# Designing a minibinder for Peniophora acireductone dioxygenase

The target is acireductone dioxygenase from an unclassified Peniophora.

Target sequence: MRARYFDPTAPGDQRAPHGSGRSVSLEHLKSIGAGYWSVPVDQPDWEDKINEVAKERGYKNRDVINVSKKGLGEAYEAKLKIFFEEHMHEDEEIRYVLEGSGYFDLRQHNGSDEEWIRVQVTPGDLLVVPAGIYHRFTLDEENRIKAMRLFKEEPKWTPHNRSTETDQNPFRLGYLESLKGAVSVA

Starting binder sequence: GRRIRYDGEELEVNLQVLARPNYFNLSREQFVQILVFFGVPLEDITDEVWAEYQRRAAEARARGMPSDEFESAFYRWVAELRERARRR

Predicted starting complex, target first:
Amino acid sequence: MRARYFDPTAPGDQRAPHGSGRSVSLEHLKSIGAGYWSVPVDQPDWEDKINEVAKERGYKNRDVINVSKKGLGEAYEAKLKIFFEEHMHEDEEIRYVLEGSGYFDLRQHNGSDEEWIRVQVTPGDLLVVPAGIYHRFTLDEENRIKAMRLFKEEPKWTPHNRSTETDQNPFRLGYLESLKGAVSVA
Amino acid sequence: GRRIRYDGEELEVNLQVLARPNYFNLSREQFVQILVFFGVPLEDITDEVWAEYQRRAAEARARGMPSDEFESAFYRWVAELRERARRR
């Protein structure tokens, strides 16, 4: 896993790296509510380790998603658009990468400063995106990711696209409240 | 996004109808919205088609089919329905 501030001036479409020279630490990701575990997929006991994290965090269900042209067929382009719209969920989003790679962009909230943090995920990365954070997902230039999805409850996957209305969502406001007292790091 | 009339109600049909965790437990309204999104004419989404979806979803759940596998199979089946409608 590798995190950097997103550079909107870098060339290429959404799948290009857009990596600035400004690295983002795991400590900073934690300060904005993100979680991370490394569980290498080539370890024979990787599933047992995922089960331990799931038990600790109360994740009760899981499935697998395949974001690729082959996996999504006719829905591919529509799903990519849905994933890359800036949105939030009312539950945390937990993804364990089995194959391929991709980018999770997290919108930091540091007073009036809302830069994108681009988190590159690769096999063995378990990323937690907190409820109420604005984020988006895209494939990278490898154009494929296979991930396990984990859930605390029955899935409530309704994306709430960013808008003045969503800014007033109780889970958004609760997220922002959780950041009070957090130390902002660049 | 377009709007359609179904069972006396107006339903919106746009890409957001695909923003779902899985395809096992669609409501009939959600099922209709998705099929129309993929180009199945509303008149071809009959009680028989709905019942066939329910059978496919129930069988897949009973067998423990992975959600990505069922979703792919669902899209293939919807494409078949669209093709059959075009031949009529």
């Amino acid at each position: 896993m590798r995190a950097r501030y997103f550079d909107p001036t870098a060339p290429g479409d959404q799948r290009a790296p857009h990596g600035s020279g400004r690295s983002v630490s795991l400590e900073h990701l934690k300060s904005i509510g993100a979680g991370y575990w490394s569980v290498p997929v080539d370890q024979p006991d990787w599933e047992d380790k995922i089960n331990e994290v799931a038990k600790e965090r109360g994740y009760k269900n899981r499935d697998v998603i395949n974001v690729s042209k082959k996996g999504l067929g006719e829905a591919y382009e529509a799903k990519l658009k849905i994933f890359f719209e800036e949105h939030m969920h009312e539950d945390e989003e937990i993804r364990y990468v089995l194959e391929g790679s991709g980018y999770f962009d997290l919108r930091q909230h540091n007073g009036s400063d809302e830069e994108w943090i681009r988190v590159q995920v690769t096999p063995g990365d378990l990323l937690v995106v907190p409820a109420g954070i604005y984020h988006r997902f895209t494939l990278d230039e490898e154009n494929r990711i296979k991930a396990m999805r984990l859930f605390k409850e029955e899935p409530k996957w309704t994306p709430h696209n960013r808008s003045t209305e969503t800014d007033q969502n109780p889970f958004r406001l609760g997220y922002l409240e959780s950041l009070k007292g957090a130390v902002s790091v660049a | 996004g377009r709007r359609i009339r179904y069972d006396g109600e107006e339903l919106e049909v746009n890409l957001q109808v695909l923003a779902r965790p899985n395809y096992f437990n669609l409501s009939r309204e959600q099922f209709v919205q998705i099929l129309v999104f993929f180009g199945v004419p509303l008149e071809d989404i009959t009680d028989e088609v709905w019942a066939e979806y329910q059978r496919r979803a129930a069988e897949a759940r009973a067998r423990g089919m992975p959600s990505d596998e069922f979703e792919s199979a669902f899209y293939r089946w919807v494409a078949e329905l669209r093709e059959r409608a075009r031949r009529r």

Every structure and binding effect described here is a computational prediction, and none was measured experimentally.

## Helical contacts and binder position 68

Round 1 tests A19S+Y75R. The binder's A19, in helix 1, packs against target I82 and P159, while its Y75, in helix 4, rests on target L72 and A75. With the pair in place, the binder is predicted to bind far worse than the starting design, which remains the incumbent. No reliable pose emerges. Both mutations put more polar groups against nonpolar surface, so either could be responsible.

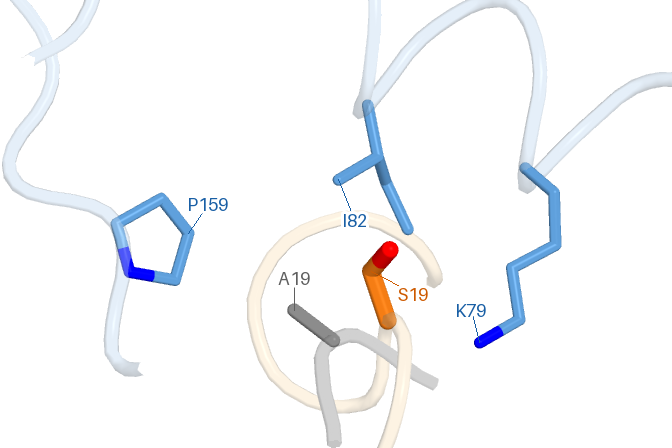
A19S overlaid on the earlier pose near target K79, I82 and P159, with the old side chain gray, the new one orange and target residues blue. Dashes in these pictures mark polar contacts in a single prediction; only those that persist from model to model count as bonds in the text.

Round 2 tests R20K+D68N. The binder's loop residue R20 only grazes target K79, and its D68, in helix 4, lies against target V64 and I65. Introduced into the incumbent, the pair produces a predicted loss in binding and is dropped. K20 finds no lasting contact, while N68 packs on target I65 and hydrogen-bonds to the backbone of V64. Binder L15 also reaches target A78, but the new contacts apparently do not repay the cost.

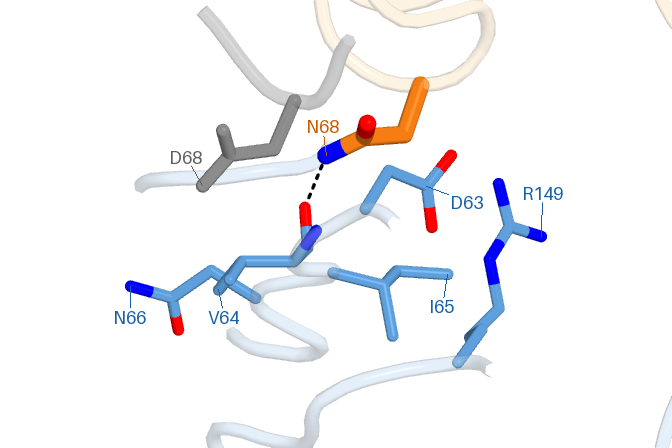
D68N beside target D63, V64, I65, N66 and R149.

Round 3 tests F38Y+E71Y. Binder F38, in helix 2, packs on target E74 and A75, and binder E71, in helix 4, forms a salt bridge with target K79. The prediction makes this pair a heavy loser, with no dependable pose. Tyrosine at 71 cannot keep the salt bridge, and the added hydroxyl at 38 may fit poorly, but their effects cannot be separated.

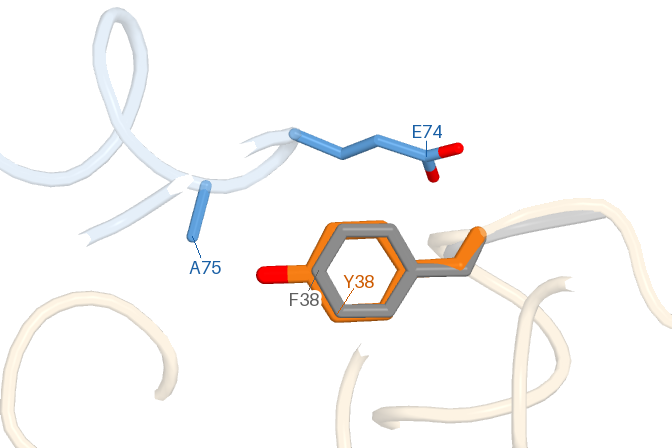
F38Y overlaid on the earlier pose beside target E74 and A75.

Round 4 tests D68N alone, replacing the aspartate that lies against target V64 and I65. With this mutation in place, the binder is expected to bind worse, and the incumbent stays. N68 again hydrogen-bonds to the backbone of target V64, and binder A79 now packs on target E74. Asparagine keeps aspartate's shape but lacks its charge, which suggests that the charge is useful here. This mutation could account for the loss in round 2.

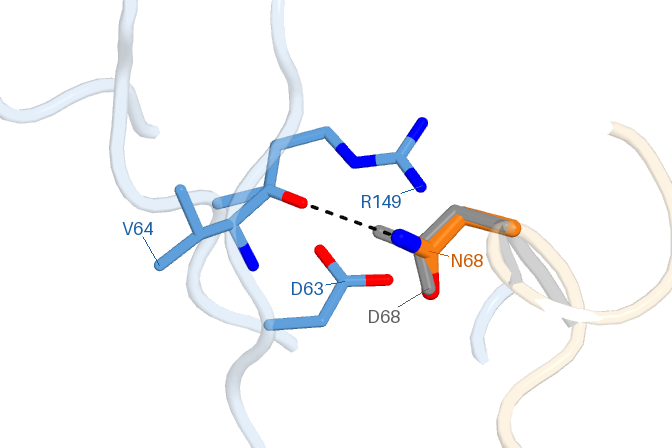
D68N near target D63, V64 and R149, with the old binder overlaid on the new pose.

## Side chains facing the target's helical surface

Round 5 tests R82S. Binder R82, in helix 4, forms a salt bridge with target E74. The mutation produces a large loss in predicted binding and is discarded. The binder has no well-defined pose, probably because serine offers neither the positive charge nor the reach needed to pair with the glutamate.

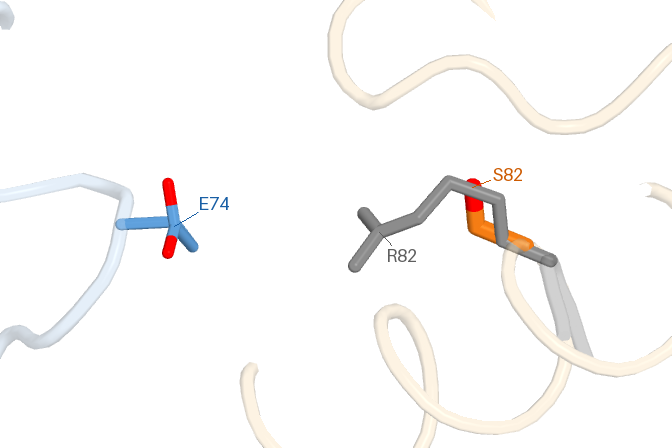
R82S and target E74.

Round 6 tests F37M. Binder F37, in helix 2, packs on target A78. This mutation is a loser by a wide margin in the prediction, and the complex cannot be placed with confidence. Methionine is also hydrophobic, so that property alone seems insufficient. A flat, rigid ring may cover the small alanine, or support the binder's own fold, better than a flexible chain.

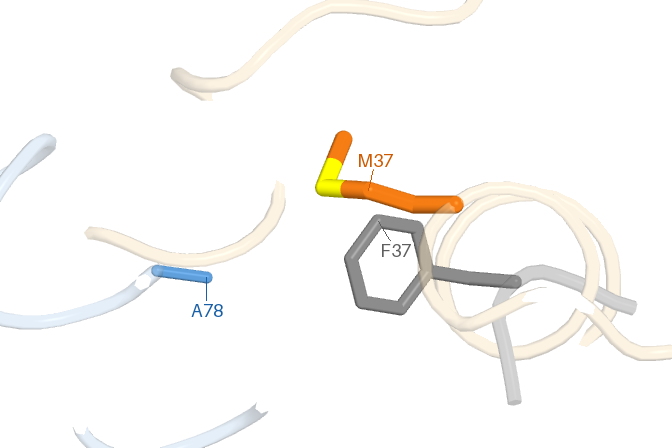
F37M and target A78.

Round 7 tests L15G. Binder L15, in helix 1, packs against target K81 and I82. With glycine in place, predicted binding is far worse, and the incumbent keeps its leucine. No credible pose is found. Glycine removes the whole nonpolar side chain and tends to destabilize helices, and both effects may contribute.

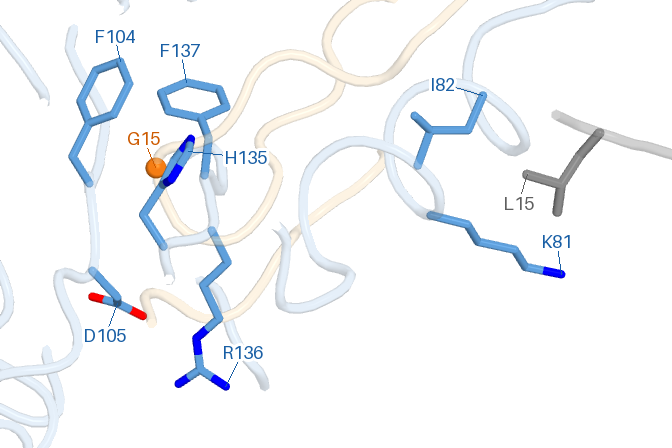
L15G overlaid on the earlier pose, with target residues including K81 and I82.

## The acidic residues of helix 4

Round 8 tests D68H+E71N. Binder D68 contacts target V64 and I65, and binder E71 pairs with target K79. Together the mutations produce a steep fall in computed binding, leave the pose unresolved and are rejected. Two negative charges disappear at once, including the partner of K79. That is a plausible cause, although neither mutation can be singled out.

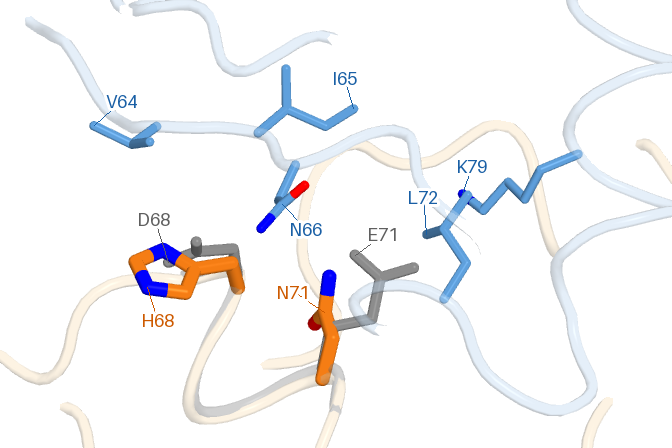
D68H+E71N overlaid on the earlier pose near target V64, I65, N66, L72 and K79.

Round 9 tests E71R, reversing the charge that faces target K79. The prediction marks it as a severe loser, so E71 stays. There is no trustworthy pose to inspect, but arginine would replace attraction to the lysine with repulsion. Because the mutation comes alone, it shows that position 71 is sensitive in its own right.

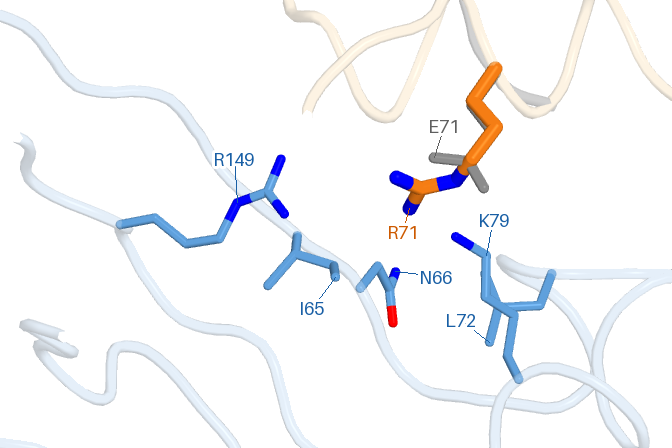
E71R overlaid on the earlier pose near target L72, K79 and R149.

## Around the end of helix 1

Round 10 tests P21A+A79E. The binder's loop residue P21 packs on target P155 and W157 and makes a backbone hydrogen bond to R149. Binder A79, in helix 4, just brushes target E74. With both mutations in place, the binder is predicted to bind worse, and neither is kept.

A21 retains the hydrogen bond but loses the proline's packing, while E79 brings a negative charge close to target E74. Either could explain the loss. The interface also shifts: binder D68 gains a salt bridge with target K146, for example, while binder L15 loses target K81.

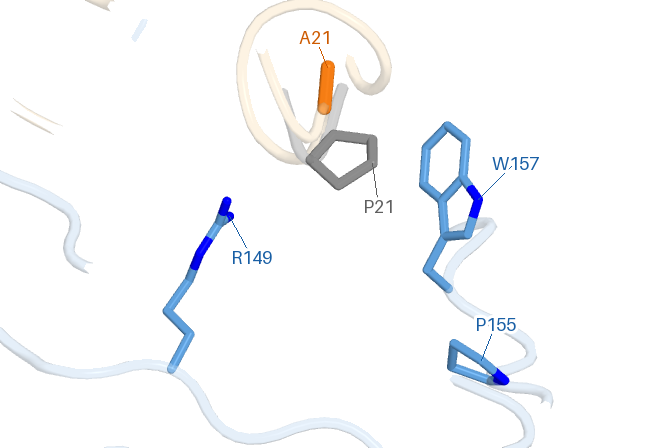
P21A beside target R149, P155 and W157.

Round 11 tests A19I+S67K. Binder A19 sits against target I82 and P159. Binder S67, in helix 4, hydrogen-bonds to target D63 and the backbone of V64. The pair produces a large predicted loss and is set aside, with no reliable pose. Both mutations enlarge small residues at close contacts, so crowding is a reasonable guess, even though lysine could in principle pair with D63.

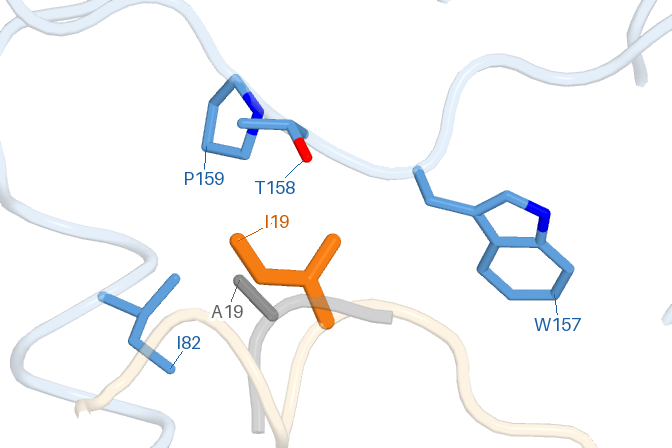
A19I near target I82, W157, T158 and P159.

## Binder positions 72 and 20

Round 12 tests S72F. Binder S72, in helix 4, hydrogen-bonds to the backbone of target G71. The prediction makes this mutation a winner, and the variant becomes the incumbent. F72 packs on target N66, G71 and L72. Glycine has no side chain, so it probably leaves room for a ring whose broad contact outweighs the lost hydrogen bond.

Elsewhere, binder A19 loses target I82, and binder S67 loses its hydrogen bond to target D63. Binder R20 now lies against target W157, close to R95 and R149.

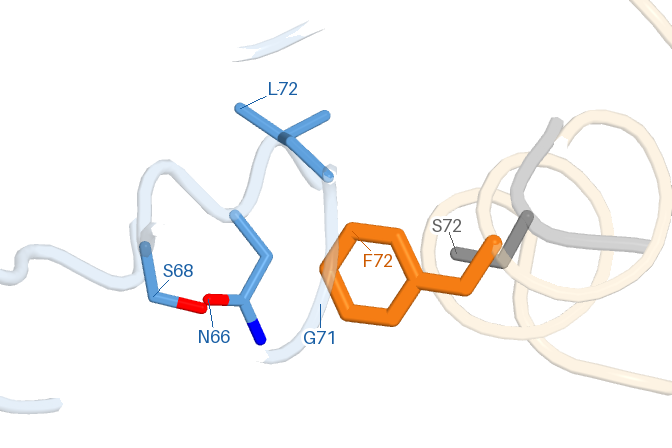
S72F beside target N66, S68, G71 and L72.

Round 13 tests R20Y. In the incumbent, the binder's R20 packs on target W157 and forms a salt bridge with E93, but it also sits near the like charges of target R95 and R149. With tyrosine in place, the binder is expected to bind better, and the mutation is carried forward with S72F.

Y20 packs on target F83, H89 and W157, and binder D68 gains a hydrogen bond between its backbone and that of target V64. A neutral ring likely suits this aromatic patch and relieves the repulsion, more than making up for the salt bridge.

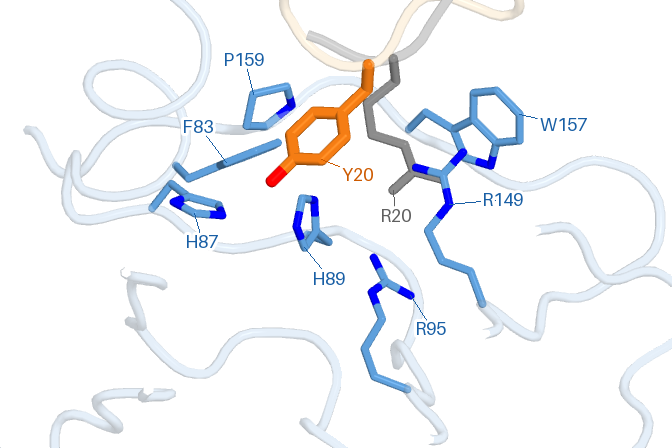
R20Y among target F83, H87, H89, R95, R149, W157 and P159.

## Contacts along helices 4 and 2

Round 14 tests E71H. Binder E71 now packs on target L72 as well as pairing with K79. Introduced into the incumbent, histidine produces a sharp drop in modelled binding and is rejected. No convincing pose remains. Histidine cannot supply the negative charge, and the contacts gained at 20 and 72 apparently do not compensate.

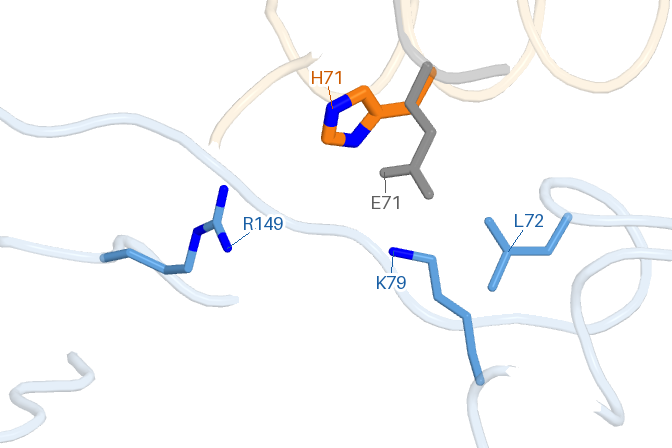
E71H near target L72, K79 and R149.

Round 15 tests F37Y+A79P. Binder F37 packs on target A78, while binder A79 has no persistent contact with the target. The pair is a predicted winner, and both mutations join the incumbent. Y37 keeps a ring on target A78, and P79 only skims target E74. These contacts do not explain the gain, particularly as proline usually disrupts a helix, and neither mutation can take the credit alone.

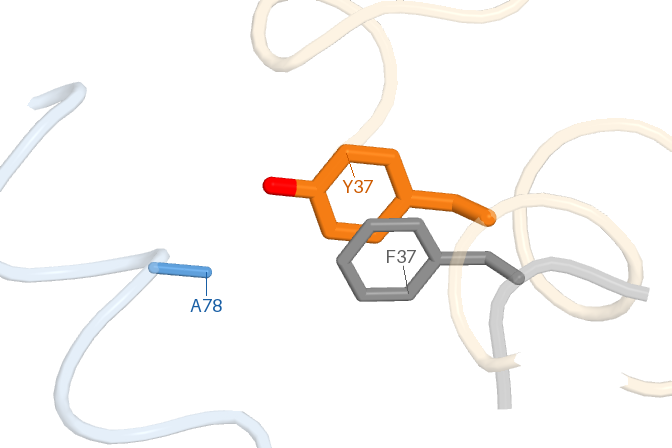
F37Y and target A78.

Round 16 tests F72A, removing the binder ring that covers target N66, G71 and L72. With alanine in place, predicted binding is worse, so F72 stays. A72 reaches only target G71. Binder Y37 also loses target A78, and binder D68 loses a hydrogen bond to target N66. The result supports the inference that the ring's coverage, rather than the removal of serine, helped in round 12.

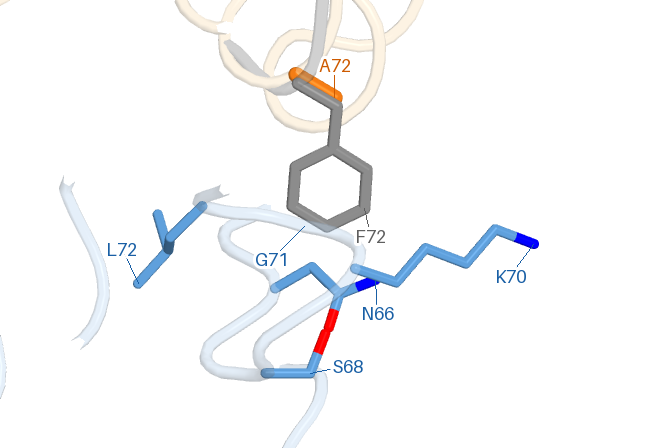
F72A beside target N66, S68, K70, G71 and L72.

Round 17 tests E71D+R82I. Binder E71 contacts target L72 and pairs with K79, while binder R82 pairs with target E74. The mutations produce a large loss in expected binding and are discarded, with the pose left uncertain. Isoleucine cannot form a salt bridge, and aspartate keeps its charge but may be too short. Since R82S alone was very damaging, this round cannot establish whether aspartate would serve at 71.

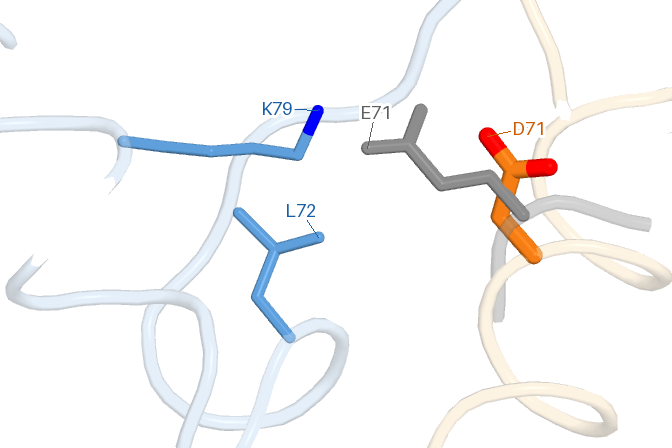
E71D near target L72 and K79.

Round 18 tests F72Y, adding a hydroxyl to the binder ring that rests on target N66, G71 and L72. The mutation is about neutral for predicted binding, and the incumbent keeps F72. Y72 preserves the packing and adds hydrogen bonds to target N66 and S68, while binder L18 gains contact with target A78. The new bonds may simply offset the cost of taking the hydroxyl out of water.

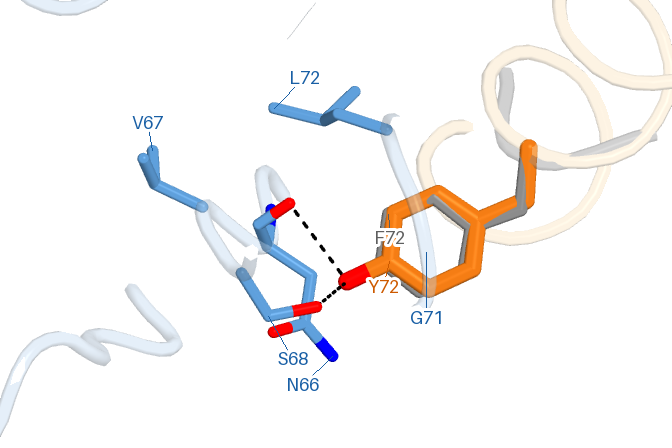
F72Y beside target N66, V67, S68, G71 and L72.

## The whole interface

The best design is the one from round 15, carrying R20Y+F37Y+S72F+A79P. It is predicted to bind far better than the starting design, and its interface is modelled with confidence.

Final binder sequence: GRRIRYDGEELEVNLQVLAYPNYFNLSREQFVQILVYFGVPLEDITDEVWAEYQRRAAEARARGMPSDEFEFAFYRWVPELRERARRR

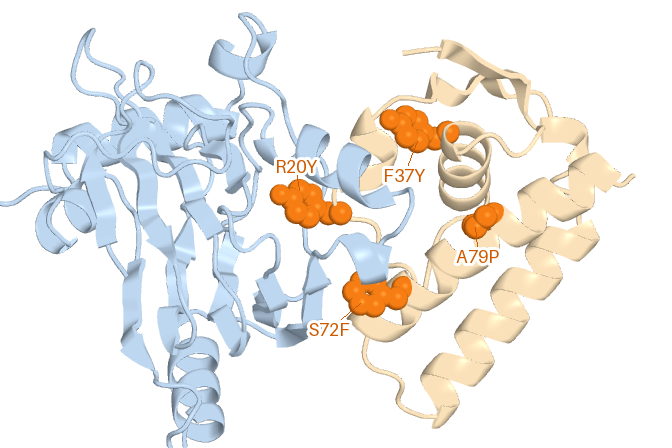
The final complex, with the target pale blue, the binder pale orange and side chains that differ from the start shown as orange spheres.

## What the target wants from a binder

The predictions favor opposite charges facing target K79 and E74, supplied by binder E71 and R82. Every variant that changes either residue fares far worse. They also favor aspartate over asparagine at binder position 68, beside the target strand containing V64, I65 and N66.

Aromatic rings are favored at binder position 72, where phenylalanine and tyrosine serve about equally over target G71 and L72, and at position 20, where tyrosine meets target H89 and W157. Binder position 37 appears to need a ring against target A78, and position 15 a nonpolar side chain such as leucine against target K81 and I82. Binder A19, P21, F38, S67 and Y75 are reasonable to retain, although each was changed only alongside another mutation. The benefit of P79 is likewise unresolved.

The predictions argue against breaking either salt bridge or trimming the large side chains at 15 and 72. More tentatively, they discourage positive charge near target R95 and R149 and negative charge beside target E74. Extra hydrogen bonds do not by themselves improve predicted binding, and the clearest gains come from laying rings on surfaces that suit them.